Engineer: What surface does this nanobody cover on its target, an Activator of Hsp90 ATPase 1 family protein from Actinomycetes?

Analyst: A patch of strands and loops, with hydrophobic side chains among polar and charged ones. Every structure and outcome here is a computer prediction, unconfirmed by experiment.

Engineer: The target sequence is: MHPFVLADRTRRLPPPLTVVWADLVAPRSTGVRSWLHLLPDEIAPQVISMREPGLGEAGLGEAALGDAGVGEIVWTSLWPARPDLVVLIEVAARGAETALRFRLESPVAVDDPSAVGHYRRRLNEVFFRDLRATYGQ

The starting nanobody, numbered sequentially, is: QVQLVESGGGLVQPGGSLRLSCAASGFYDEGLIINWYRQVPGQGLEWVTSIVIPQYFWYADSVKGRFTVSRDNPKSTVSLQMNSLKPEDTGVYYCMALDNEMNAFMHWGQGTQVTVSS

This is the structural model for those sequences.
Amino acid sequence: MHPFVLADRTRRLPPPLTVVWADLVAPRSTGVRSWLHLLPDEIAPQVISMREPGLGEAGLGEAALGDAGVGEIVWTSLWPARPDLVVLIEVAARGAETALRFRLESPVAVDDPSAVGHYRRRLNEVFFRDLRATYGQ
Amino acid sequence: QVQLVESGGGLVQPGGSLRLSCAASGFYDEGLIINWYRQVPGQGLEWVTSIVIPQYFWYADSVKGRFTVSRDNPKSTVSLQMNSLKPEDTGVYYCMALDNEMNAFMHWGQGTQVTVSS
């Protein structure tokens, strides 16, 4: 069975990879991060899987180990109505900046376009507004 | 390897009860999410319930108040208690676990048939 991709978006963030990575992997197991602004009907995600970017690899323009220089994180869902959704996050160095890709995946088909639209907008806000804001001094 | 085996399906009359089990070998229980889905005849897979360790539970609206997900002793088993069963609950029930290793791999059981019929 293949997962259904509900959202897939990539954007650059200003800081270097090590900074973005640190902010992503330090989700509080019991609480909300200072940059993660959840809505009242949302819950804090947990990290259920991660792979550090570029073990012994620089990501300096070219891959080395595995998919070189790409850090991967999987978060649990933010939504109690669909706790089975997963958020897959990939990060890689892009010069002095970081490319962040998120994907939202469902194990089963979702035929509610309004819910999907909401999930997409919320993840854009989480990563490309709220997380980004921590870097915009 | 994580392997999942469902059991406990069968034929019951409306209003009856069944208890399904999802037995895992190689089960990693920290941070592991166990989900139940059902495939209703003529429809795709439908999410039913999830349990996240240590003790968070969620239910689809169609089963709230009738179904209860829990962990059994020994800890390698998740159970789904289904009460007040309706014909609409008929289907093949699957458990699924997300592996907390890299790639967030989905592990599916083979399914167990539940039939609610007069």

What holds them together?

Analyst: The binder's framework covers target loops: Tyr37 hydrogen-bonds to Asp84, Trp47 rests on Pro83, and Leu45 and Trp108 meet Met1. CDR2 lies by the target's Pro80, and CDR3 reaches the strands. This design is our first reference, the best so far, on which each step builds.

Engineer: Give a verdict on I53Y+N100H+E101Q+M102D: tighter, looser or the same?

Analyst: Looser, by prediction. In the reference, CDR3's Glu101 makes a backbone hydrogen bond to the target's Ser49, and Met102 lies against Arg51. The variant has no reliable placement, so no single mutation can be blamed.

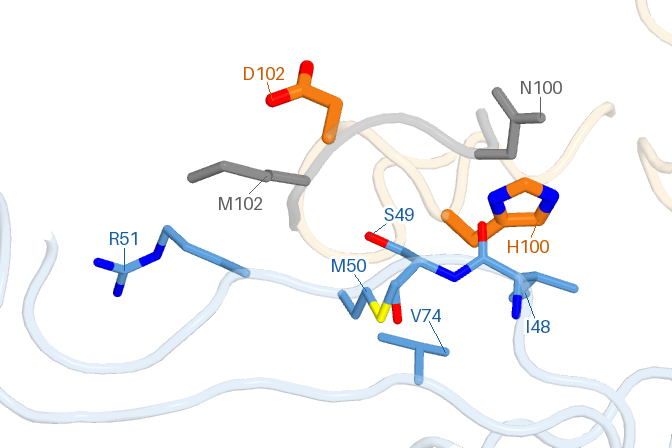
N100H and M102D overlaid on the earlier pose near Ile48, Ser49 and Arg51, with old side chains gray, new ones orange and target residues blue. The close-ups each come from a single predicted structure, whose polar contacts are dashed; the text goes by what most predictions agree on, which may be fewer bonds.

Engineer: Is binding enhanced by S50V+M102Q?

Analyst: No, predicted binding is diminished. CDR2's Ser50 sits against the target's Pro83, and Met102 is replaced again. The docking becomes uncertain, leaving the cause open.

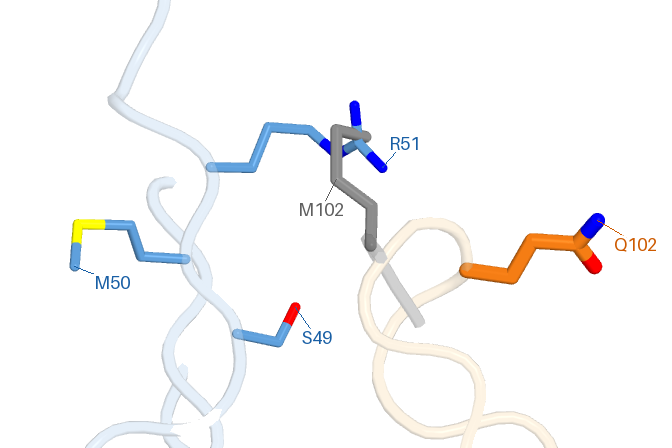
M102Q near the target's Ser49, Met50 and Arg51.

Engineer: Which binds more tightly, Y56R or the reference?

Analyst: Y56R, by a large predicted margin, and it becomes the reference. In CDR2, Tyr56 only grazes the target's Gln46, while arginine grazes Ile43 too. Such light contact doesn't explain the gain.

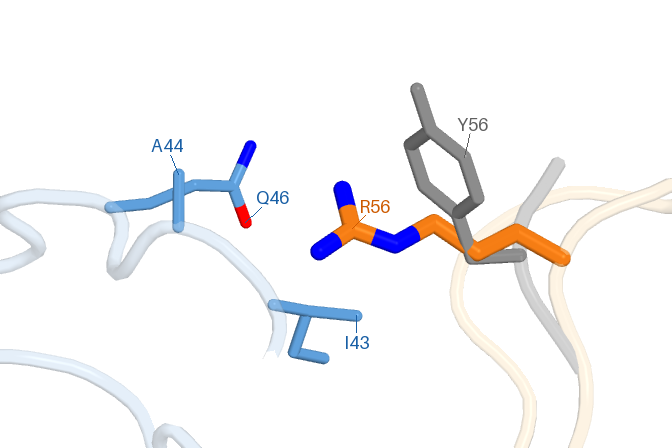
Y56R near the target's Ile43, Ala44 and Gln46.

Engineer: What is the verdict on P54D+W58F?

Analyst: Tighter in the model, so both CDR2 mutations carry forward. Position 54 has no stable contact either way. Phe58 covers the target's Ile43, Pro80 and Pro83 as tryptophan does, and the binder's Ile53 now meets Gln46. A smaller ring may suffice on this nonpolar patch, though the two effects can't be separated.

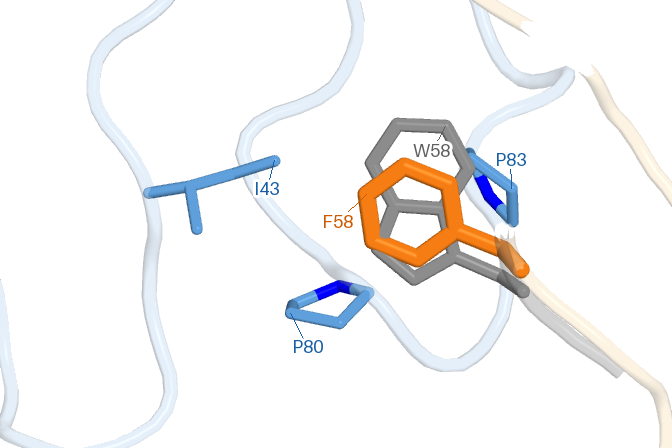
W58F beside the target's Ile43, Pro80 and Pro83.

Engineer: Does N100P+N103D enhance binding?

Analyst: No, it is essentially unaltered in the prediction, so the reference stands. In CDR3, Pro100 keeps asparagine's contact with the target's Ile48 and adds Ser49. Asp103 loses faint contacts with Ser49, Glu72 and Val74, while the binder's Phe105 gains Val74. These shifts may cancel.

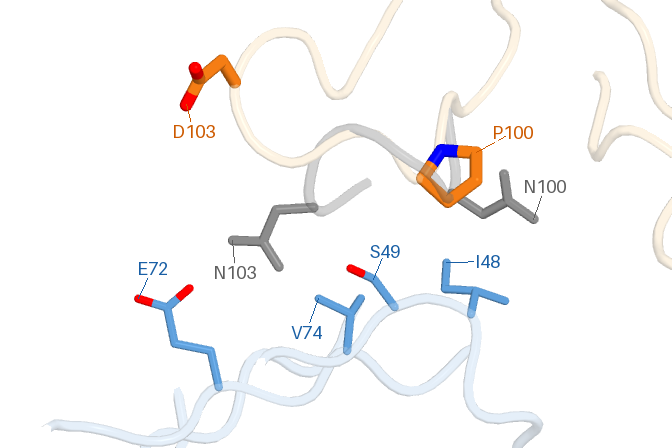
N100P and N103D with the target's Ile48, Ser49, Glu72 and Val74.

Engineer: Compare N35D+I53V with the reference: which holds more tightly?

Analyst: The reference is predicted to, by far. CDR1's Asn35 just reaches the target's Asp84, so aspartate brings two negative charges together. The shorter Val53 also trades packing on Gln46 for glancing contacts with Gln46 and Ile48. Repulsion and lost packing could both contribute.

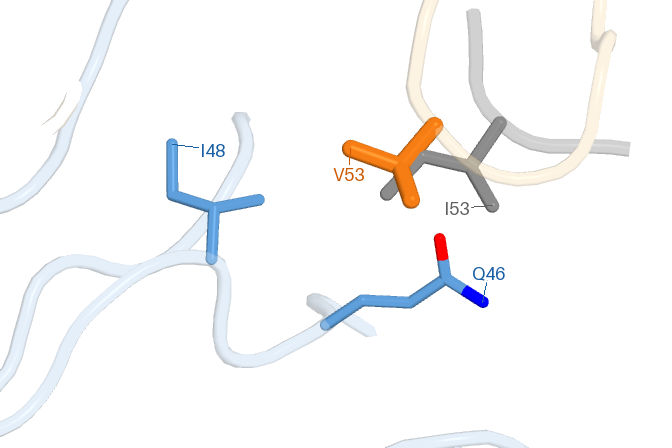
I53V near the target's Gln46 and Ile48.

Engineer: Is I33P tighter, looser or the same?

Analyst: The same, as computed, and it isn't kept. CDR1's Ile33 leans on the target's Ile48 in this reference, whereas proline has no lasting contact. That packing seems dispensable.

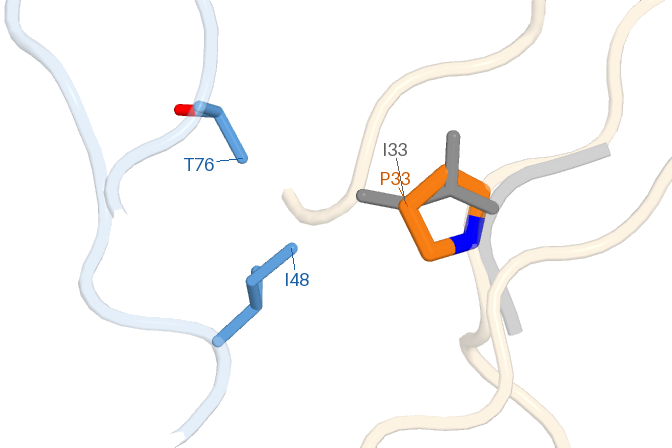
I33P with the target's Ile48 and Thr76.

Engineer: Is binding improved by N35Y?

Analyst: No, modelled binding is diminished. Tyrosine presses on the target's Asp84, which asparagine only brushes, and the binder's Asp54 and Arg56 engage Gln46. These added contacts don't explain a loss, though a bulky ring might crowd the acid.

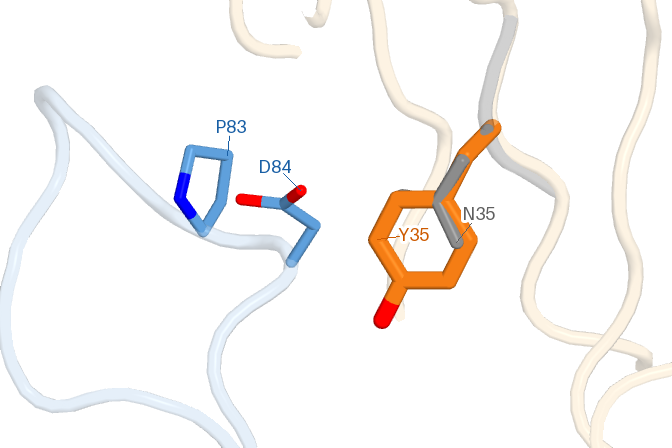
N35Y beside the target's Pro83 and Asp84.

Engineer: Which is tighter, S50R+I53Y+A104E+M106I or the reference?

Analyst: The reference, with a wide predicted lead. All four binder positions touch the target: Ser50 at Pro83, Ile53 at Gln46, Ala104 at Val74, and Met106 at Pro3 and Pro107. Long, charged side chains may fit poorly against proline and valine, but no dependable pose emerges to check this.

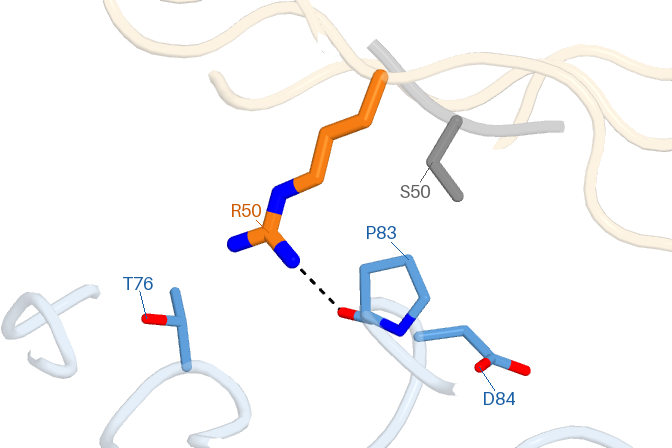
S50R near the target's Thr76, Pro83 and Asp84.

Engineer: Your verdict on L98I?

Analyst: The same predicted binding, so leucine stays. Both isomers at this CDR3 position skim the target's Ile48 and Val86, probably too lightly for branching to matter.

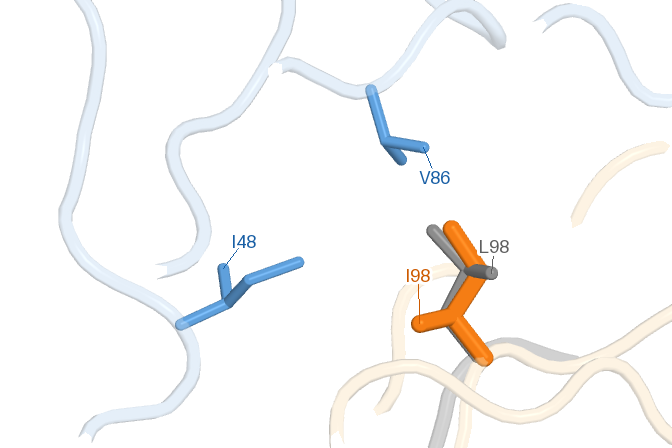
L98I near the target's Ile48 and Val86.

Engineer: Does I33T+N103S strengthen binding?

Analyst: No, it is expected to weaken it. Thr33 gives up the target's Ile48, and Ser103 loses asparagine's faint contacts. Earlier variants shed those same contacts without penalty, so the cause is unclear.

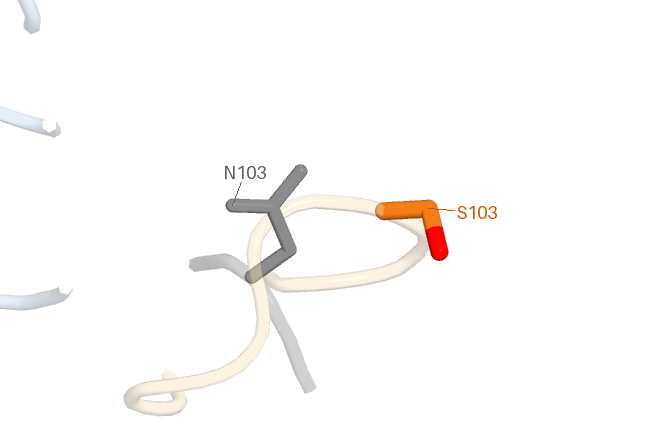
N103S, with the old binder overlaid on the new pose and no target residue close enough to draw.

Engineer: Between S50A and the reference, which binds more tightly?

Analyst: The reference does, in the prediction. Both side chains rest on the target's Pro83, so the contacts offer no explanation. Only a hydroxyl is removed, suggesting it matters, perhaps to the binder's local shape.

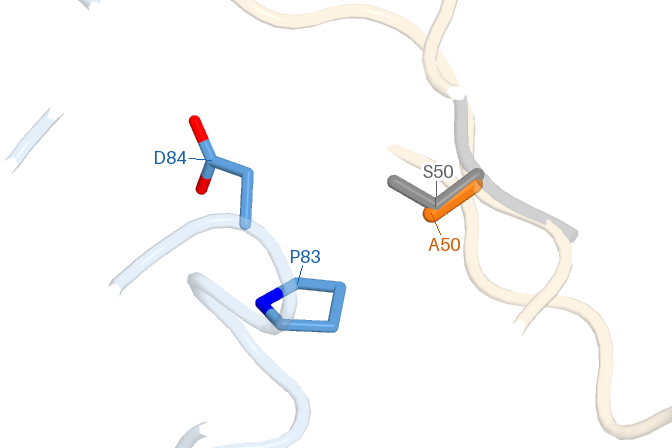
S50A beside the target's Pro83 and Asp84.

Engineer: Tighter, looser or the same for N35S+S50N+I53V+A104T?

Analyst: Far looser, as modelled. Ser35 still brushes the target's Asp84, Asn50 hydrogen-bonds to Pro83's backbone, and Val53 shifts from Gln46 to Ile48. Thr104 leaves Val74 for Pro3 and Leu88, hydrogen-bonding to His2 and Glu105. However, the binder's Leu45 loses Met1 and its Trp108 loses Pro107. The new bonds may not repay that framework packing.

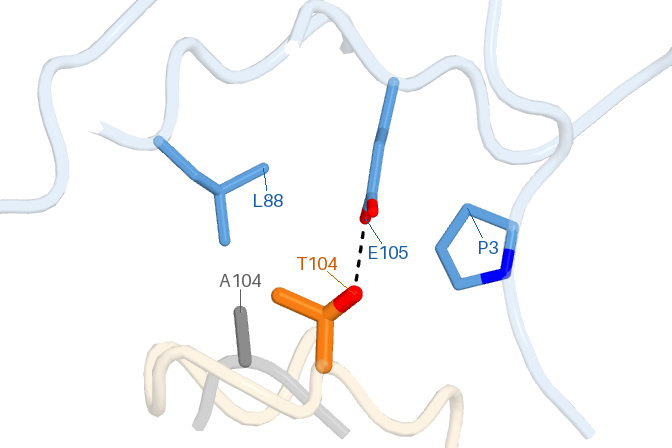
A104T by the target's Pro3, Leu88 and Glu105, with the old binder overlaid on the new pose.

Engineer: Is binding enhanced by F58K+N100D?

Analyst: No, predicted binding is greatly diminished, and the placement is uncertain. Charges replace Phe58, on the target's Ile43, Pro80 and Pro83, and Asn100, on Ile48. Those nonpolar surfaces probably suit charges poorly, though either mutation could be responsible.

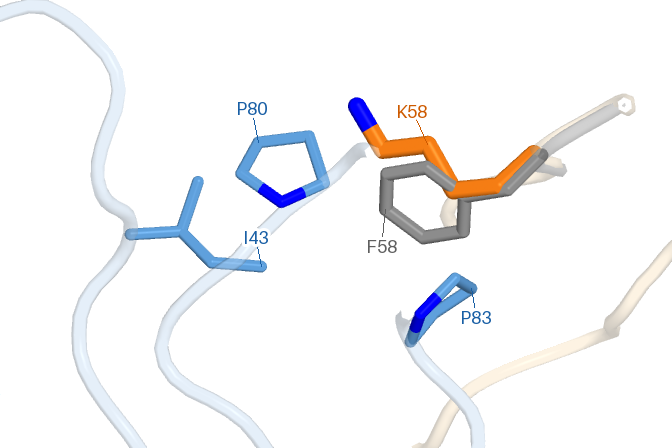
F58K with the target's Ile43, Pro80 and Pro83.

Engineer: Compare V52L+N100P+M102R+M106Y with the reference: which is tighter?

Analyst: The variant is predicted tighter and becomes the reference. Tyr106 keeps methionine's contacts with the target's Pro3 and Pro107, adds Val86 and hydrogen-bonds to Glu105, plausibly suiting a nonpolar pocket edged by an acid. Pro100 trades packing on Ile48 for a backbone hydrogen bond to Ser49. Leu52 newly brushes Ile43 and Pro83, while position 102 stays without firm contact. The binder's Leu98 and Phe105 also settle onto Val86 and Leu88, respectively. The credit belongs to the set.

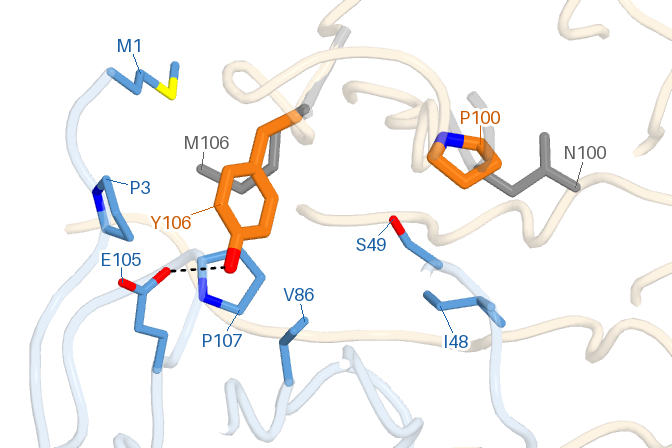
M106Y and N100P among the target's Pro3, Ile48, Ser49, Val86, Glu105 and Pro107.

Engineer: Which design is best overall?

Analyst: That one, carrying V52L+P54D+Y56R+W58F+N100P+M102R+M106Y. Its predicted binding is far better than the start's, with a confidently modelled interface.

Its sequence is: QVQLVESGGGLVQPGGSLRLSCAASGFYDEGLIINWYRQVPGQGLEWVTSILIDQRFFYADSVKGRFTVSRDNPKSTVSLQMNSLKPEDTGVYYCMALDPERNAFYHWGQGTQVTVSS

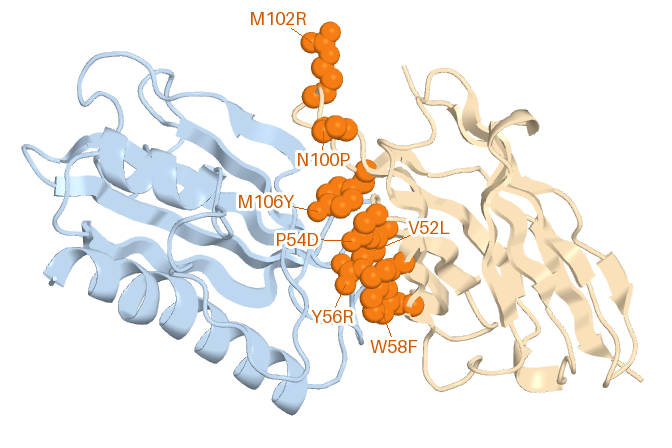
The final complex, with the target pale blue, the binder pale orange and side chains differing from the start as orange spheres.

Engineer: What does this target want from a binder?

Analyst: The predictions favor hydrophobic cover for its prolines and aliphatic residues, edged with hydrogen bonds. The binder's Tyr37, Leu45, Trp47 and Trp108 form a base on the target's loops, although none is varied here. The best design adds aromatic Phe58 over Ile43, Pro80 and Pro83, Ile53 against Gln46, and a CDR3 in which Leu98 and Phe105 pack on the strands, Pro100 bonds to Ser49 and Tyr106 reaches Glu105.

Single mutations support arginine over tyrosine at binder position 56, serine over alanine at 50 and asparagine over tyrosine at 35, while 33 and 98 tolerate some change. Less certainly, since the evidence comes from combined mutations, the predictions argue against an acid beside the target's Asp84, charges on its nonpolar patches, and trading framework packing for extra hydrogen bonds.